Substitutions in a nanobody modelled against V-type ATP synthase subunit E

An asparagine on a β-strand of V-type ATP synthase subunit E from Urinicoccus lies at the centre of the site studied here, where all three binding loops (CDRs) of a nanobody meet it. All structures and changes in binding are computer predictions, and none is a measurement. Numbering is sequential along each chain, not by an antibody scheme.

Target: MSNLDNILEKIHADAENEAKVILDQANREKEAILAEKKKQGEDDYHRILKKAEEEAKVAYEKVKSKNSLKSRDRILAKEEEVVDAVLGRVKDQLKAMDSQSFIGYLKKALAQVDDSQAYSLRVPEKYYQEVQKENLPVRLLEDFVDQGFVLSSGNIIYNGSFDNLIESKKDELEKMVSDQLFEK

Starting nanobody: QVQLQESGGGLVQAGGSLRLSCAASGRTSSIYFIGWFRQAPGKEREFVATVDLSFGIKVYADFVKGRFTLSRDNAKNMVYLQMNSLKPEDTAVYYCGARLGNIMRTDASEYDYWGQGTQVTVSS

That asparagine is target Asn159. The binder's CDR3 pairs with the backbone of its strand, CDR2 lies against the neighbouring Val145, Phe149 and Val150, and CDR1 reaches a helix bearing Asn164, Glu167 and Asp171. Each step makes substitutions in the incumbent, the best design so far, and is compared with it.

With F55H, predicted binding deteriorates sharply versus the incumbent. Binder Phe55, in CDR2, rests against target Val145, Phe149, Val150, Asn159 and Ser161, whereas the histidine variant cannot be placed reliably. A smaller, more polar ring probably suits this largely hydrophobic patch poorly.

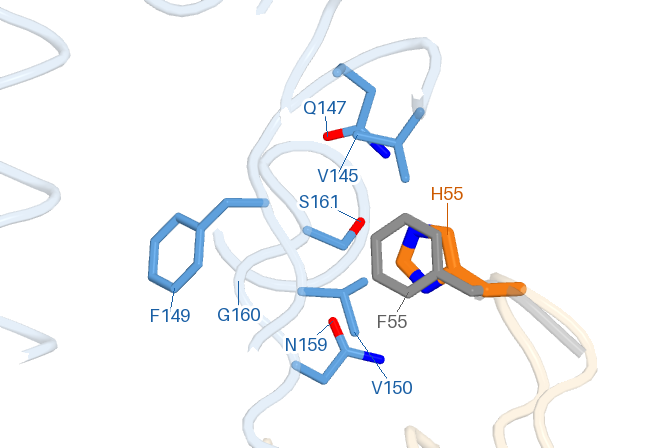
F55H laid onto the earlier pose near target Val145, Phe149 and Val150, with the old side chain gray, the new one orange and the target blue. These views use one predicted model apiece and draw its polar contacts as dashes; some don't hold up in repeat predictions, and the text doesn't count them.

The S54N variant, modelled with the target, is seemingly no different as a binder. Ser54 in CDR2 hydrogen-bonds to target Asn159 and Asn164. Asparagine keeps these bonds and adds one to Ser161, to no evident benefit, and is not retained.

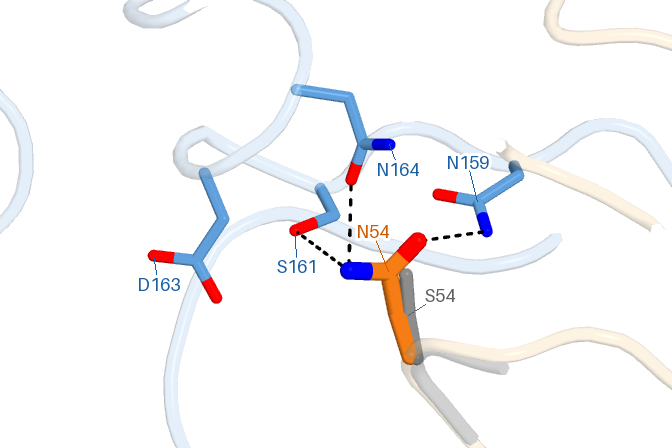
S54N beside target Asn159, Ser161 and Asn164.

Carrying S54A, the binder is expected to attach with about equal firmness. Alanine gives up the hydrogen bonds and only grazes the target, so those bonds appear to contribute little, perhaps because water serves these polar groups equally well. The incumbent stays.

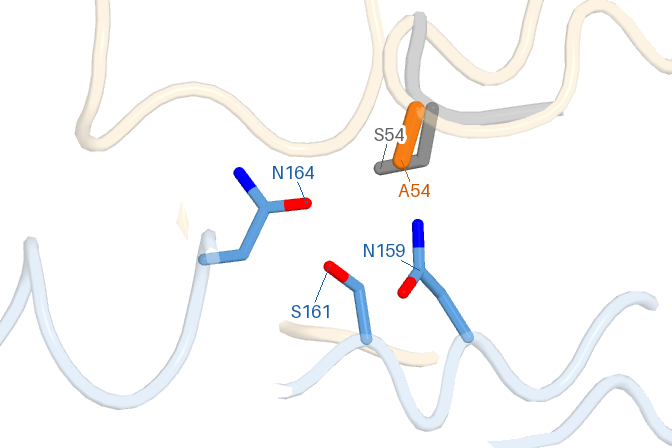
S54A with target Asn159, Ser161 and Asn164.

For M104K, the computed effect on binding is strongly unfavorable. Met104 in CDR3 lies against target Asn155 and Ile157 and pairs with the Ile157 backbone. Lysine yields no dependable complex, plausibly because it brings a charge against a hydrophobic side chain.

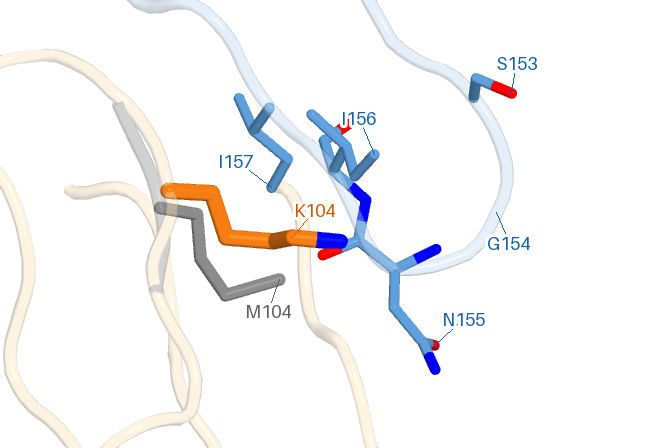
M104K laid onto the earlier pose beside target Asn155 and Ile157.

With S54N/M104L/T106G, predicted binding improves, and this variant becomes the incumbent. Asn54 bonds as it did alone, Leu104 keeps the backbone pairing with target Ile157, and Gly106 brushes Asn155. Binder Ile57 trades target Ile157 for Arg122, binder Arg105 meets Ile156, and binder Tyr32 loses its bond to the Leu165 backbone. Since S54N alone is neutral, the CDR3 substitutions probably matter, but neither is isolated.

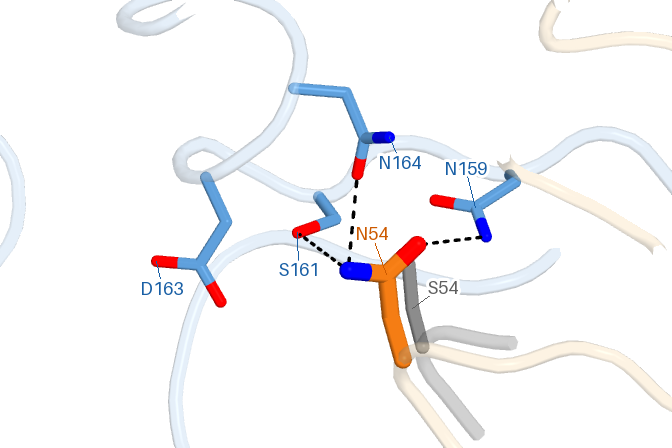
S54N, from S54N/M104L/T106G, with target Asn159, Ser161 and Asn164.

The S29F/F55G/A108S variant is seemingly a far weaker binder in the model, with no trustworthy placement. It removes the CDR1 serine that hydrogen-bonds to target Glu167 and strips away the ring at binder position 55, while Ala108 has no steady contact to lose. Leaving the hydrophobic patch uncovered is a likely cause, though not a separable one.

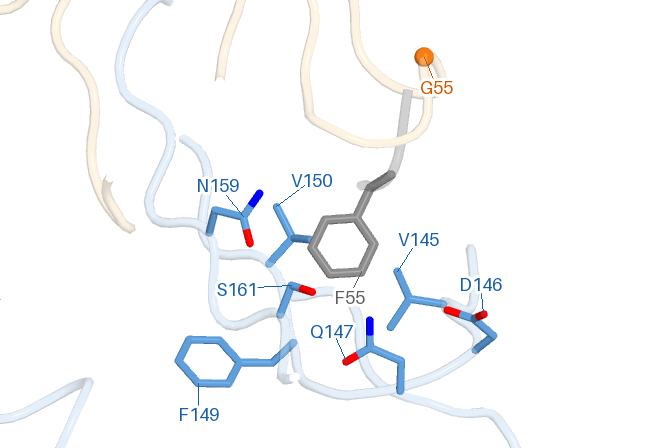
F55G laid onto the earlier pose near target Val145, Phe149 and Val150.

Carrying I31Y/N54S/I57Y, the binder is predicted to attach less firmly. Binder position 31 loses its backbone hydrogen bond to target Asn164, and Ser54 also fails to bond there. Tyr57 keeps Arg122 but exchanges Val150 for Ser152 and Ile157. Because serine and asparagine are equivalent at 54 in the starting design, the tyrosines are the likelier culprits.

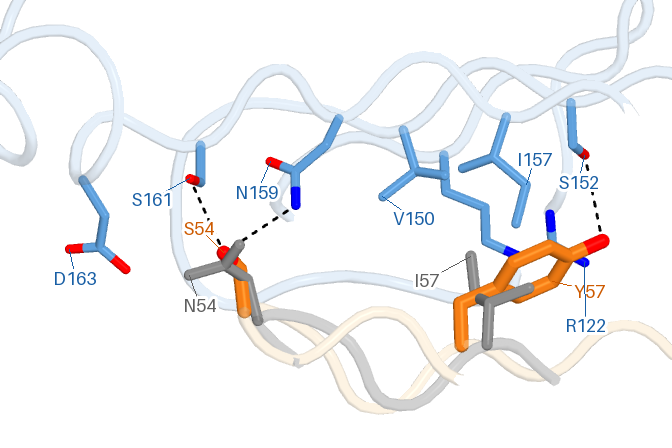
N54S and I57Y with target Arg122, Val150, Ile157 and Asn159.

For S29G/F55R/V59I, the computed call is strongly unfavorable, and the complex is too uncertain to read. The variant drops the Ser29 hydroxyl, enlarges a CDR2 valine that sits on target Asn155 and Ile157, and puts a charge where Phe55 meets the hydrophobic patch. The charge is a plausible but unproven cause.

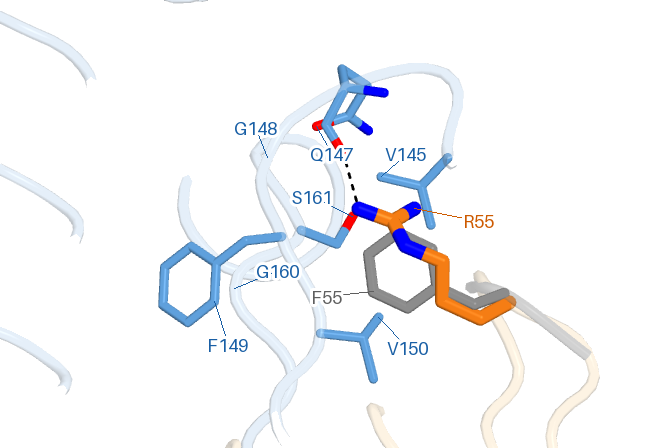
F55R near target Val145, Phe149 and Val150.

With Y32Q/F33L/N54H, predicted binding deteriorates greatly, and no reliable arrangement emerges. CDR1 loses Tyr32, which lies against target Asn159 and Asn164, and Phe33, which covers Ile157, while histidine replaces the hydrogen-bonding Asn54. This step cannot apportion the loss.

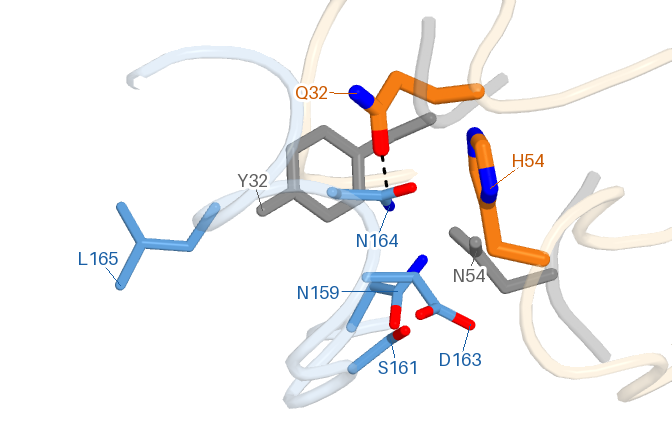
N54H and Y32Q with target Asn159, Asp163 and Asn164.

The F33W/N54T/F55L variant likewise appears a much weaker binder, with an uncertain position in the model. Tryptophan may crowd target Ile157, and leucine lacks the flat face that Phe55 offers the patch. Threonine at the so far tolerant binder position 54 is less suspect.

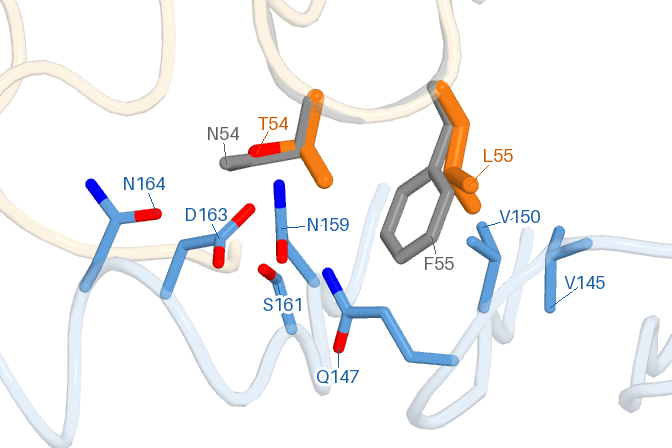
F55L and N54T laid onto the earlier pose near target Val145, Val150 and Asn159.

Carrying F33L alone, the binder is expected to attach far less firmly and finds no well-defined placement. Although Phe33 touches only target Ile157, another hydrophobic residue does not replace it, which suggests that its size and shape matter. This substitution could by itself account for the result with Y32Q/F33L/N54H.

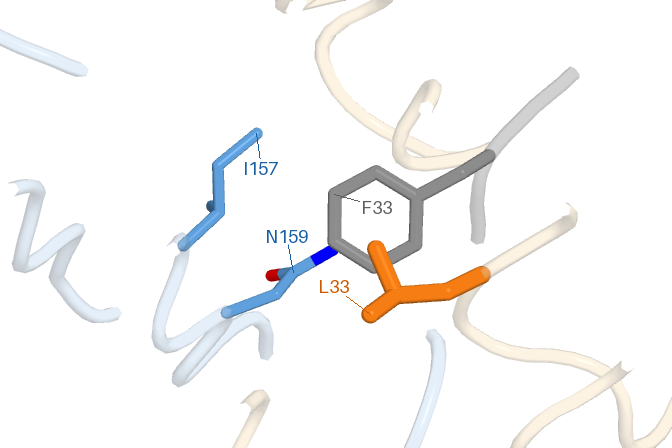
F33L beside target Ile157 and Asn159.

For F55Y, the computed call is favorable, and the variant becomes the incumbent. Tyrosine preserves all the packing of phenylalanine and adds hydrogen bonds to the backbone of target Gln147, Phe149 and Ser161. The same ring thus covers the patch while its hydroxyl apparently satisfies polar main-chain groups at the edge.

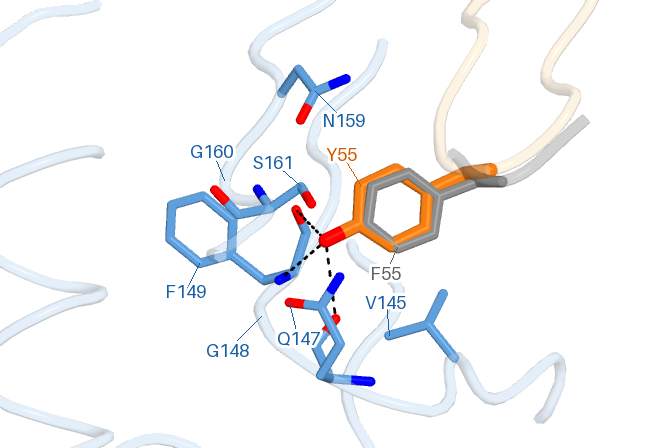
F55Y with target Val145, Gln147, Phe149 and Ser161.

With Y32R/D52Q/N102S, predicted binding deteriorates steeply, leaving no credible complex. All three original residues engage target Asn159: Tyr32 by packing, Asp52 in CDR2 by a hydrogen bond, and Asn102 in CDR3 by packing and bonds to its backbone. Disturbing them together probably dismantles the centre of the interface.

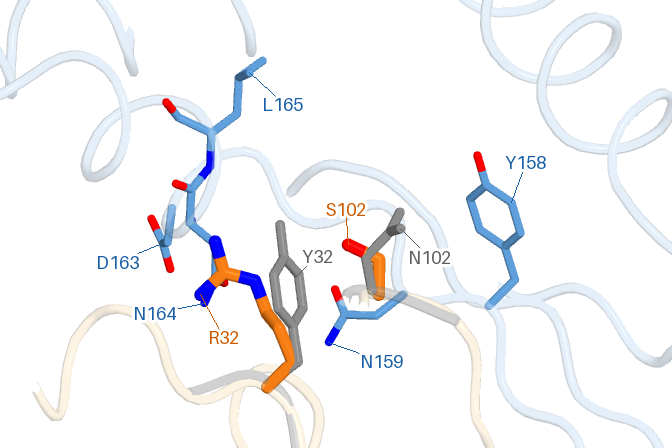
N102S and Y32R laid onto the earlier pose near target Tyr158, Asn159 and Asn164.

The modelled S30Y variant is seemingly no different as a binder. Ser30 in CDR1 only skims target Asn164 and Glu167. Tyrosine settles against Ser168 on the helix, but this peripheral contact evidently adds little, and the incumbent stays.

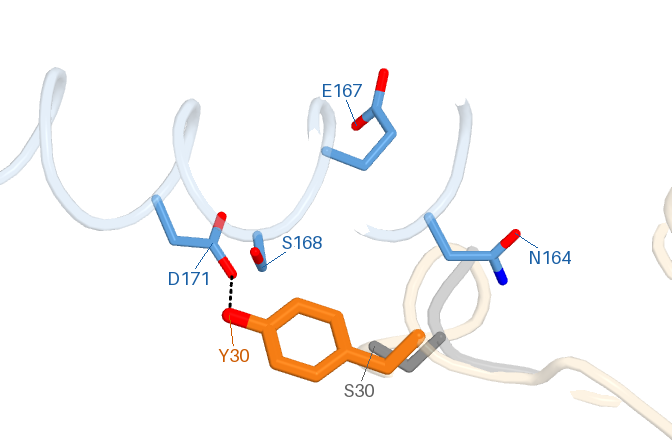
S30Y with target Asn164, Glu167, Ser168 and Asp171.

Carrying S30Y/I34T/R99Q, the binder is predicted to attach more firmly, making this the incumbent. Tyr30 now lies against target Glu167 as well as Ser168 and hydrogen-bonds to Asp171. Binder positions 34 (CDR1) and 99 (CDR3) have no steady target contact before or after. As S30Y alone is neutral, they may act by adjusting the loops, though the contacts do not show how.

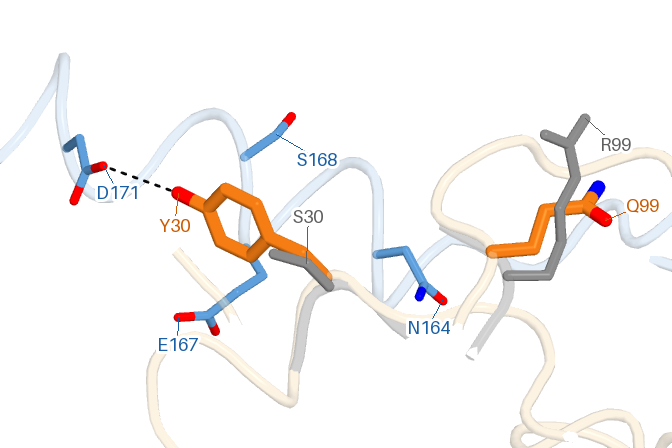
S30Y and R99Q with target Glu167, Ser168 and Asp171.

For Y55W, the computed call is unfavorable. Tryptophan still covers much of the patch and hydrogen-bonds to target Asp146, but it loses Phe149 and the backbone bonds of tyrosine, and binder Asn54 no longer packs against Asn159. The larger ring appears to fit less well.

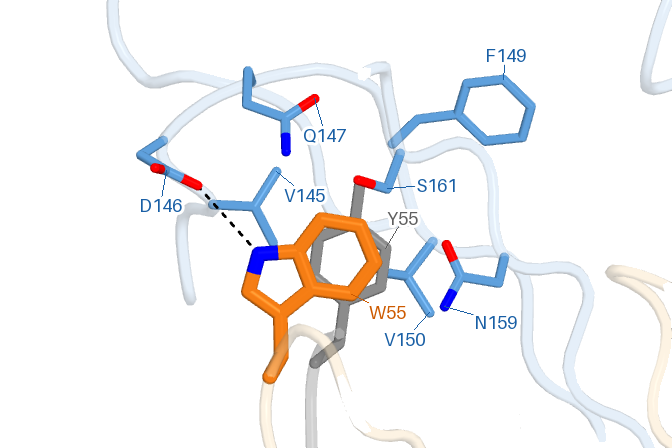
Y55W with target Val145, Asp146, Phe149 and Val150.

With Y30H/N54Y/N102L, predicted binding deteriorates severely despite many new contacts. Tyr54 reaches target Asp146, Gln147 and Asp163, and Leu102 adds Leu8, Asn164 and Leu165. However, Tyr54 leaves Asn159, Leu102 keeps only its main-chain bond to that residue, and His30 loses Asp171. Binder Ser29 and Ile31 also release Asn164, and Tyr32 slips off Asn159, suggesting that the added bulk displaces CDR1.

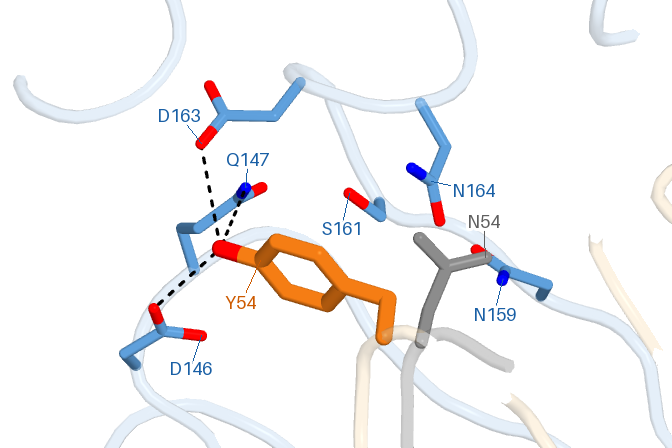
N54Y with target Asp146, Gln147, Asn159 and Asp163.

The R27I/N102Y/L104Y variant is seemingly a weaker binder in the model. Isoleucine abolishes the CDR1 salt bridge to target Asp171. Tyr102 turns to Gln112 and Tyr158, giving up side-chain contact with Asn159, while Tyr104 lies on Asn155 and Ile157. The backbone pairing survives, so the lost polar contacts are the likelier explanation.

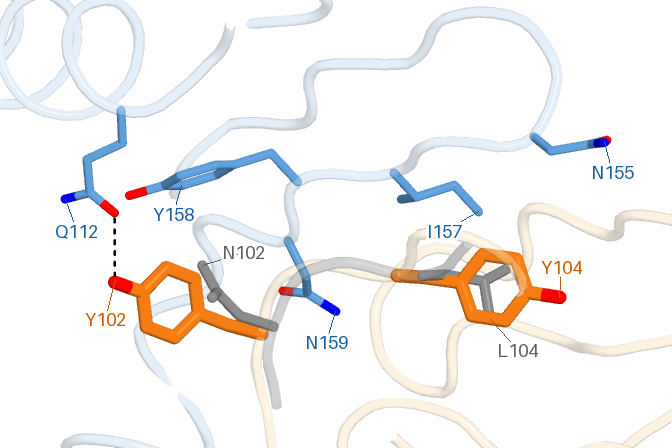
N102Y and L104Y with target Gln112, Ile157, Tyr158 and Asn159, the old binder laid onto the new pose.

The best design overall carries S30Y/I34T/S54N/F55Y/R99Q/M104L/T106G. It has a confidently modelled interface and is predicted to bind far better than the starting nanobody.

Final nanobody: QVQLQESGGGLVQAGGSLRLSCAASGRTSYIYFTGWFRQAPGKEREFVATVDLNYGIKVYADFVKGRFTLSRDNAKNMVYLQMNSLKPEDTAVYYCGAQLGNILRGDASEYDYWGQGTQVTVSS

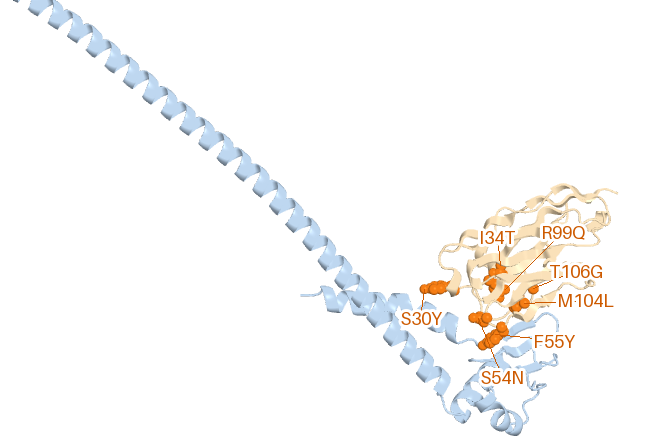
The whole final complex, with the target pale blue, the binder pale orange and side chains that differ from the start as orange spheres.

Against this target, the predictions most clearly favor tyrosine at binder position 55, covering the Val145, Phe149 and Val150 patch while bonding to the nearby backbone, and phenylalanine at 33 over target Ile157. They also favor an uncharged aliphatic residue at 104, where CDR3 pairs with the target strand. Binder Tyr32, Asp52 and Asn102 around target Asn159, and Arg27 and Ser29 along the helix, appear worth keeping, although they are changed only in combinations. Position 54 accepts serine, alanine or asparagine, and Tyr30 accompanies a gain only together with I34T/R99Q. The predictions disfavor histidine or tryptophan at 55, leucine at 33, lysine at 104, and bulky combinations that win peripheral contacts at the expense of target Asn159 and Asn164.